# Nanobody substitutions against a bacterial N-acetyltransferase domain-containing protein

An arginine on a β-strand, close to a loop rich in aspartates, is the landmark of this site on the target, a bacterial N-acetyltransferase domain-containing protein.

Target sequence: MSEHSVRHARWTRLTTDELYGIVRLRNRVFALEQRVTADDFDGRDREPDTEHWWFGADDDPVGYLRLVRPAPDEDHPAASEPPAWVIGRVATHPDHRGQGIAGRLVAGVLETHGHEPFVLHAQEYVAGLYERHGFVRFGAPYDEAGIRHVGMHRP

Starting nanobody: QVQLQESGGGLVQAGGSLRLSCAASGSDFSDNSLGWYRQAPGKQRELLASIDSSGRTDYADSVKDRFTISRDNAKNTVYLQINSLKPEDTAVYYCNSFRVKFGESRKSYWGQGTQVTVSS

Structure prediction before any mutation:
Amino acid sequence: MSEHSVRHARWTRLTTDELYGIVRLRNRVFALEQRVTADDFDGRDREPDTEHWWFGADDDPVGYLRLVRPAPDEDHPAASEPPAWVIGRVATHPDHRGQGIAGRLVAGVLETHGHEPFVLHAQEYVAGLYERHGFVRFGAPYDEAGIRHVGMHRP
Amino acid sequence: QVQLQESGGGLVQAGGSLRLSCAASGSDFSDNSLGWYRQAPGKQRELLASIDSSGRTDYADSVKDRFTISRDNAKNTVYLQINSLKPEDTAVYYCNSFRVKFGESRKSYWGQGTQVTVSS
Repeated sequence: MSEHSVRHARWTRLTTDELYGIVRLRNRVFALEQRVTADDFDGRDREPDTEHWWFGADDDPVGYLRLVRPAPDEDHPAASEPPAWVIGRVATHPDHRGQGIAGRLVAGVLETHGHEPFVLHAQEYVAGLYERHGFVRFGAPYDEAGIRHVGMHRP
Repeated sequence: QVQLQESGGGLVQAGGSLRLSCAASGSDFSDNSLGWYRQAPGKQRELLASIDSSGRTDYADSVKDRFTISRDNAKNTVYLQINSLKPEDTAVYYCNSFRVKFGESRKSYWGQGTQVTVSS
């Protein structure tokens, strides 16, 4: 069983089972657990360059992240090159936390795209994960859903 | 879109004080986080103070006992009180407004800046 490796696909390559698994995980983490009120499914999941990255069974992933191309005015440190990718929607199933799943996902992304610059907006208490992968903090911290966040970039 | 206009800069003797203002136009000021930065010639822009939509403030160590950020949501204005000014505080001071919501790209907006010059 190779469902416990890092997998990725663009929209047109996802099977319906993979898509449903991703939707279930994102709904569980962001809507049900974190009570995020912004639209999770923002239409960007189907953009040509968007990549879906997951860990676990294809129809029952336990870890996920999304890569999108930045908007033209995506914020980043002024002295750095504009990012090529934004990492977002980072989710780990609650029963599988503490097992390094998000780190495996990030490592997989960087193995494929690590020659290009990245931006993300992390919950501050997990910023150390990204710092171990070469991300550095930028900008002012902010609050979202009661949780402090910070911007991070990897040149 | 959001437009920001700083005011209140000028020439001041060392030890003096100034109150910088940044008036915002555009939507949803109360939802945004605001920050004050400065940039001296030949240096990188540095974050001095920030205030988020919940009113939480953060300060750089170099200014934490001399500078105070505040916001007035009714007037769409953020302020920076800068006390006990030193010649090394000479810089262009910028305000910044930003919002990131659920990983959606939200634009970071900057004012044109206001010059603060501290004479010895």

All structures and binding outcomes here are computed, not measured. Numbering runs sequentially along each chain, without an antibody scheme. Each candidate is compared with the parent sequence, meaning the best design up to that point.

## F102T

Binder F102, in CDR3, nestles against target F30, V36, A38, D39, D40 and R89, and its backbone hydrogen-bonds to R89 and E144. With threonine, predicted engagement is reduced relative to the parent sequence. No reliable pose emerges, but threonine probably cannot cover the surface the phenyl ring does.

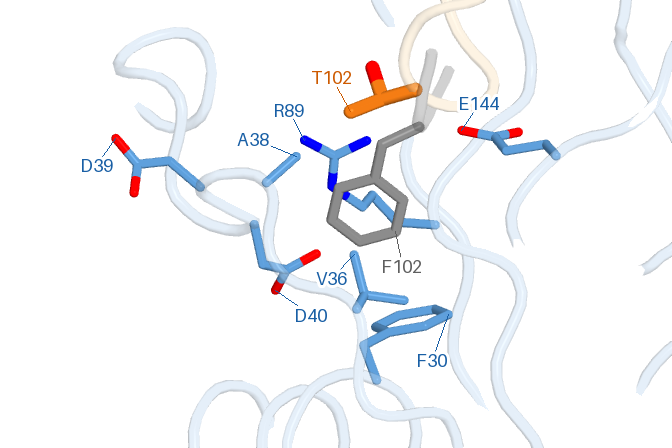
F102T beside target F30, V36, D40 and R89, with the old side chain gray, the new one orange and target residues blue. Each close-up shows one of several predicted models, with close polar atoms joined by dashes; the discussion ignores those that don't recur across predictions.

## S108G

Binder S108, in CDR3, only grazes target D75. The takeaway for glycine is that predicted binding deteriorates sharply. The candidate has no dependable pose, and so light a contact hardly explains the loss. Glycine may make the loop too flexible.

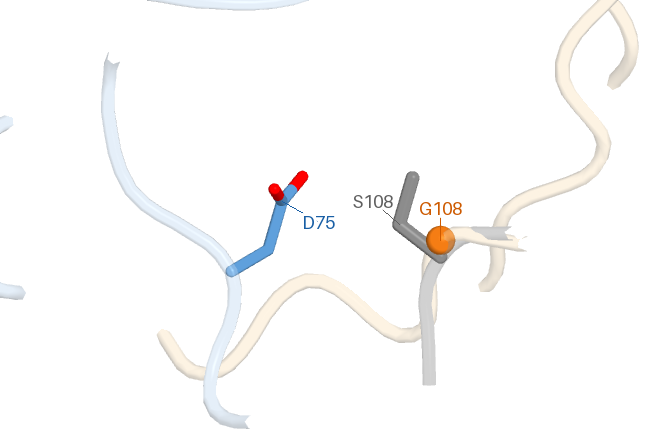
S108G laid onto the parent's pose, near target D75.

## S105Y

Binder S105, in CDR3, hydrogen-bonds to target E74. With tyrosine, modelled engagement intensifies greatly, and this candidate becomes the parent sequence.

Y105 lies against target A71, D73 and E74 and hydrogen-bonds to D73. Binder G103 gains a backbone hydrogen bond to target E144, and binder E104 meets target V68 and G88. Binder K101 and K107 lose contact with target A38 and D73, respectively. The ring likely covers this target loop better than serine while still offering a polar group.

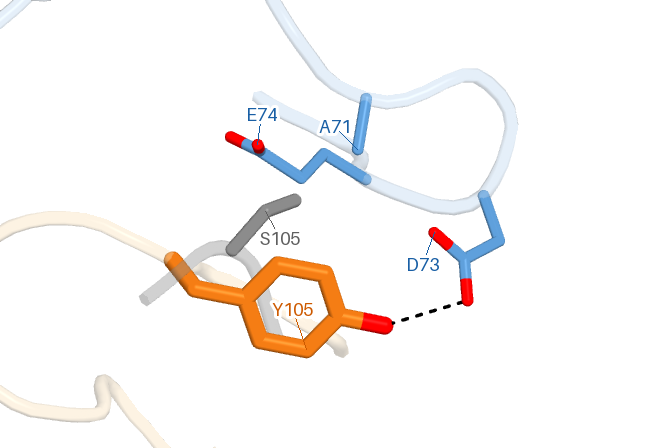
S105Y with target A71, D73 and E74.

## D58W

Binder D58, in CDR2, rests on target P141 and forms a salt bridge with target R148. Changing it to tryptophan brings a decline in predicted binding. W58 still touches P141, but the salt bridge is gone, which suggests the charge matters.

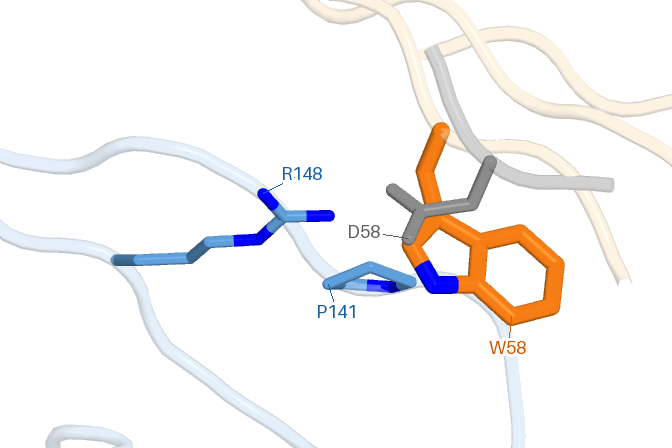
D58W with target P141 and R148.

## E104Y

Binder E104, in CDR3, forms salt bridges with target R66 and R89, touches V68 and G88, and sits near the like-charged D42. For the tyrosine candidate, binding is expected to deteriorate severely. No convincing pose is found. Pairing with the arginines probably outweighs any repulsion from D42, and a neutral ring cannot supply that charge.

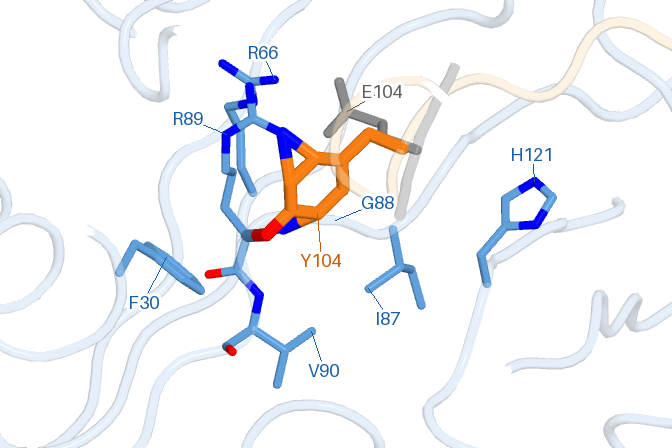
E104Y among target F30, R66, G88, R89 and H121.

## F102W

Binder F102 still occupies the patch formed by target F30, V36, A38, D39, D40 and R89. With tryptophan there, computed engagement is greatly reduced.

W102 keeps these contacts except D39, and binder S108 settles against target D75. However, binder G103 loses its bond to target E144, and binder E104 loses target R66 and V68. The larger ring seems to fit only by displacing its neighbours.

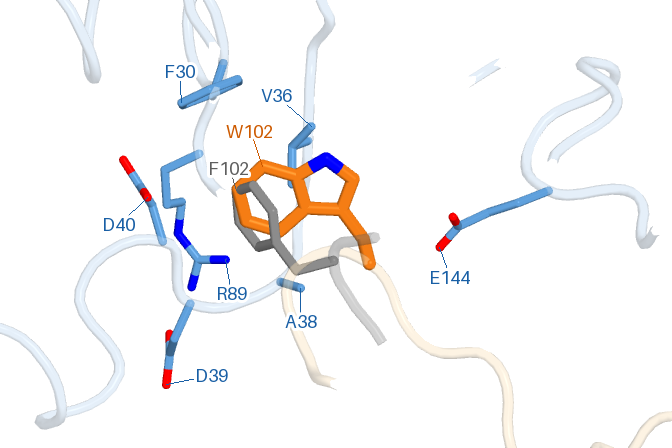
F102W with target F30, V36, A38, D39, D40, R89 and E144.

## G103S

Binder G103, in CDR3, hydrogen-bonds to target E144 through its backbone. The takeaway for serine is that predicted binding improves, so the substitution joins the parent sequence.

S103 keeps that bond and adds side-chain hydrogen bonds to target E144 and H149, although binder S108 loses a backbone bond to target D75. The small hydroxyl probably reaches polar partners without crowding the loop.

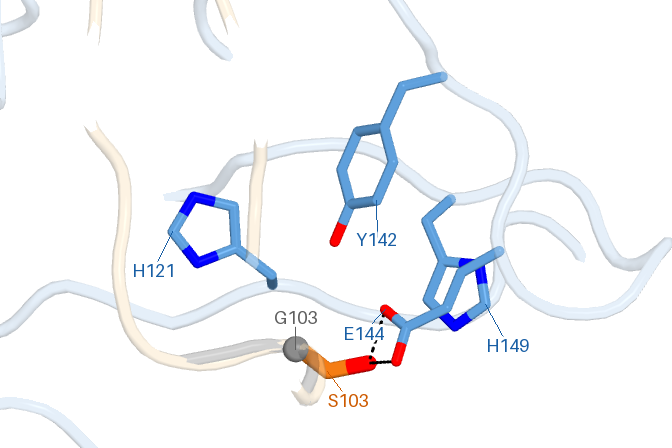
G103S with target H121, Y142, E144 and H149.

## S53Y

Binder S53, in CDR2, just brushes target D143. With tyrosine, predicted engagement wanes markedly. There is no trustworthy pose to explain this, though the ring may be too bulky for the spot.

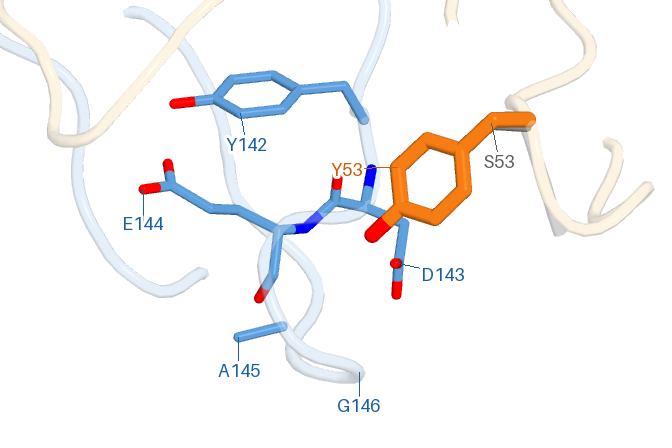
S53Y laid onto the parent's pose, near target Y142 through G146.

## D58G

This substitution removes the binder side chain that touches target P141 and pairs with target R148. The computed outcome is a steep decline in binding.

G58 only skims target A140 and P141, and the pose shifts. Binder R56 and F98 lose their packing against target R148 and A140, respectively, and binder S103 loses its backbone bond to target E144. Taken with D58W, this suggests aspartate holds the nanobody in place through both charge and packing.

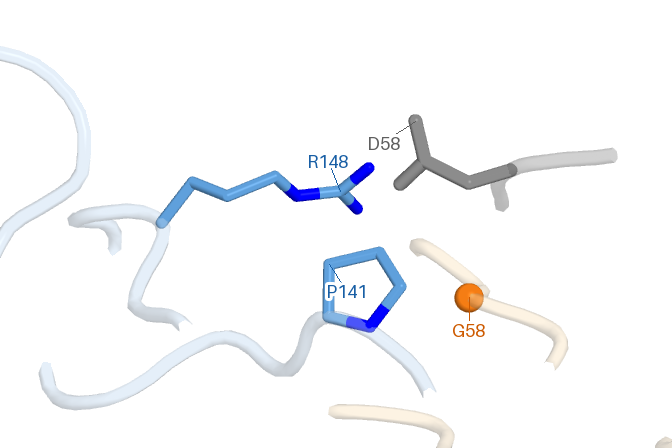
D58G with target P141 and R148.

## V100Y

Binder V100, in CDR3, sits against target H121 and Y142. For the tyrosine candidate, binding is predicted to deteriorate badly. No pose can be assigned with confidence. The space beside those target rings may be too tight for another.

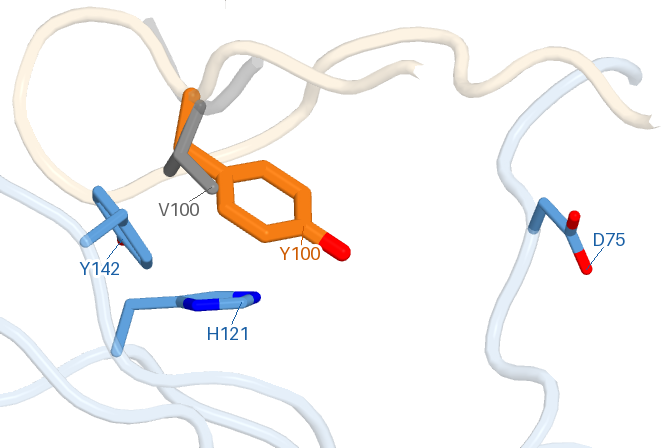
V100Y with target D75, H121 and Y142.

## V100S

Here a small polar side chain replaces the same valine beside target H121 and Y142. Modelled engagement is far below that of the parent sequence, again without a reliable pose. Together, the two substitutions suggest a need for compact, nonpolar bulk.

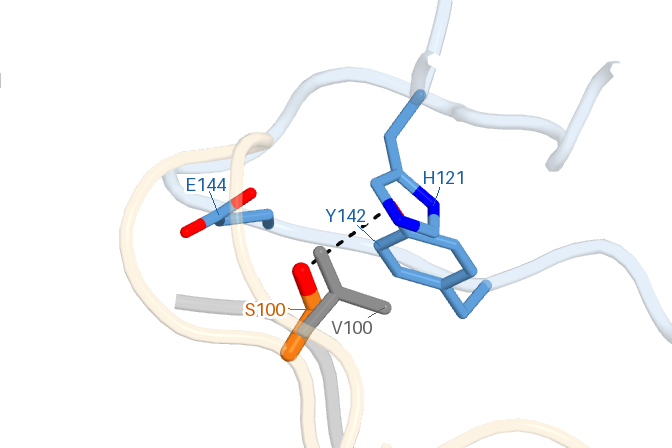
V100S with target H121, Y142 and E144.

## S108K

In the current parent sequence, binder S108 touches and hydrogen-bonds to target D75. The takeaway for lysine is that predicted binding deteriorates sharply, leaving no credible pose. An opposite charge is evidently not enough. Perhaps the position needs a short polar side chain, which neither lysine nor glycine offers.

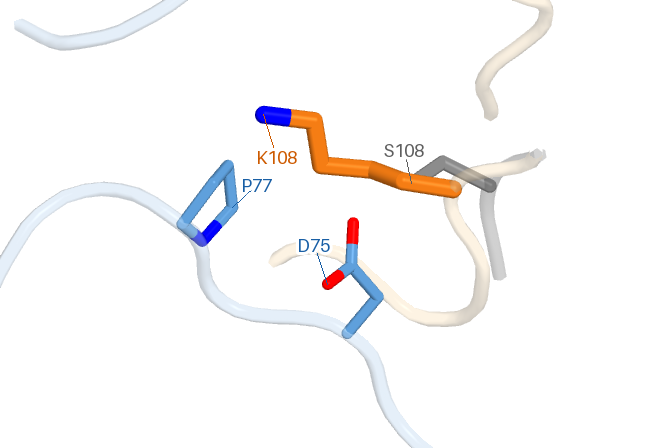
S108K laid onto the parent's pose, near target D75 and P77.

## F102I

Isoleucine replaces the binder ring that lies against target F30, V36, R89 and their neighbours. Predicted engagement wanes drastically, and no dependable pose appears. Given the threonine and tryptophan results, the patch probably selects for a flat ring of phenylalanine's size more than for hydrophobicity alone.

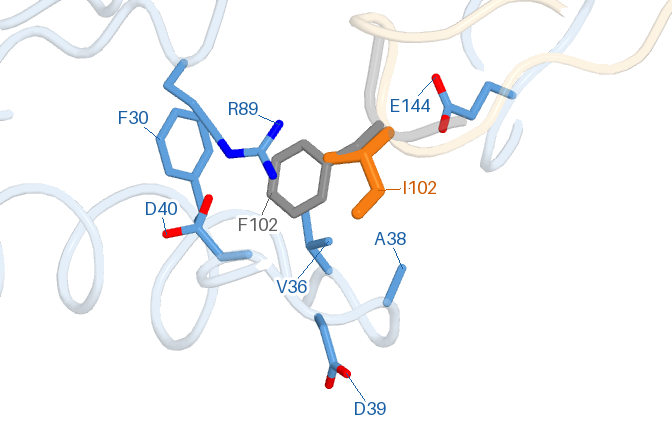
F102I with target F30, V36, A38, D39, D40, R89 and E144.

## R56G

Binder R56, in CDR2, forms a salt bridge with target D143 and leans on target R148 despite their shared charge. Changing it to glycine brings a decline in computed binding. G56 makes no steady contact, so the arginine's interactions were likely worth more than the repulsion cost.

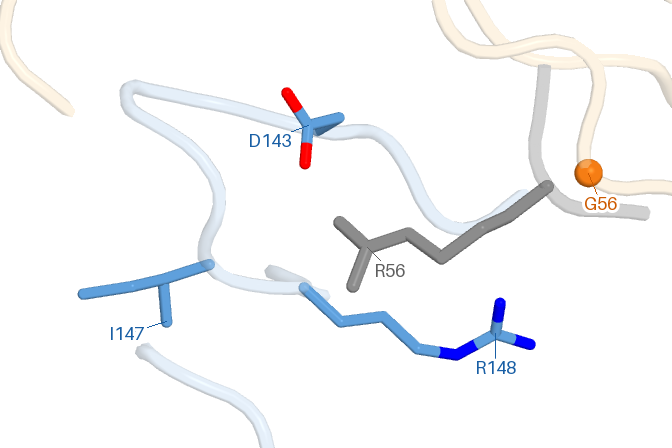
R56G with target D143, I147 and R148.

## Y105H

Binder Y105 covers target A71, D73 and E74 and hydrogen-bonds to D73. For the histidine candidate, binding is expected to stay about the same, and the parent sequence keeps tyrosine.

H105 retains A71, E74 and the hydrogen bond, but not the packing against D73. Binder R106 gains hydrogen bonds to target E74 and A140, while binder L47 and E104 lose target G139 and G88, respectively. Either hydrogen-bonding ring seems to serve.

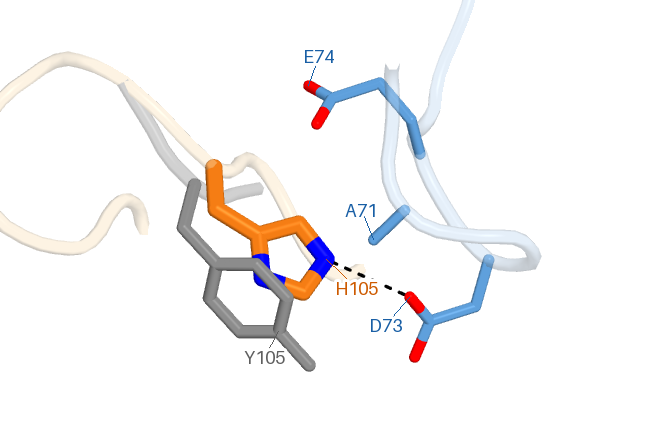
Y105H with target A71, D73 and E74.

## S108D

Aspartate replaces the binder serine that touches and hydrogen-bonds to target D75. Predicted engagement is improved relative to the parent sequence, and the substitution is kept.

D108 rests against D75 and bonds to it through the backbone, despite their like charges. Binder R106 gains a hydrogen bond to target H121, and binder K107 a salt bridge with target D75. The benefit may be indirect, with a short polar side chain positioning its basic neighbours in a way glycine and lysine cannot.

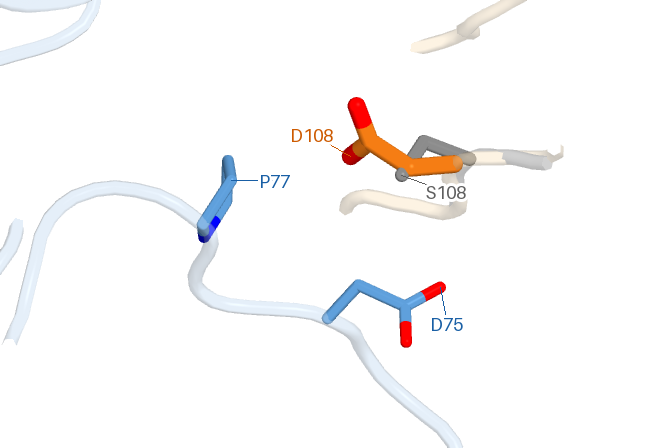
S108D with target D75 and P77.

## What this target wants from a binder

The best design carries G103S, S105Y and S108D. It is predicted to bind far better than the starting nanobody, with a confidently modelled interface.

Final sequence: QVQLQESGGGLVQAGGSLRLSCAASGSDFSDNSLGWYRQAPGKQRELLASIDSSGRTDYADSVKDRFTISRDNAKNTVYLQINSLKPEDTAVYYCNSFRVKFSEYRKDYWGQGTQVTVSS

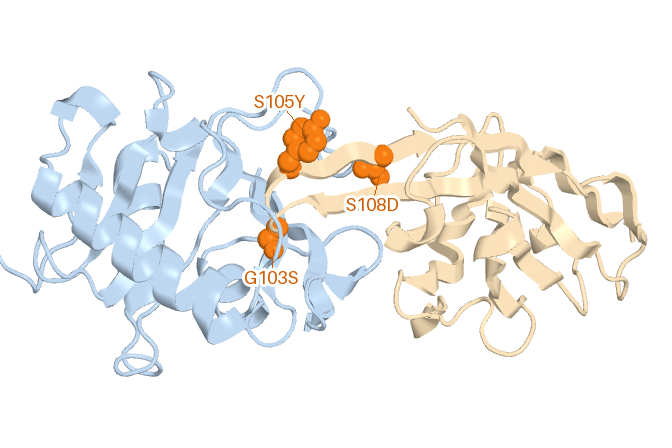
The final complex, with the target pale blue, the binder pale orange and the side chains of G103S, S105Y and S108D as orange spheres.

CDR3 carries most of the interface. The predictions favor a compact nonpolar valine at binder position 100, against target H121 and Y142, and phenylalanine at 102, against the target patch around F30 and R89. They favor serine at 103 to reach target E144 and H149, and glutamate at 104 for target R66 and R89. Along the target's acidic D73–D75 loop, they prefer a hydrogen-bonding ring at binder position 105 and a short polar residue at 108, with aspartate the best of those tried.

In CDR2, the predictions favor keeping D58, which pairs with target R148, along with R56. They disfavor large rings at binder positions 53, 58, 100 and 104, glycine at 56, 58 and 108, serine at 100, and a larger or nonaromatic residue at 102. They also warn against choosing by charge alone, since lysine at 108 fares far worse than serine even beside a target aspartate.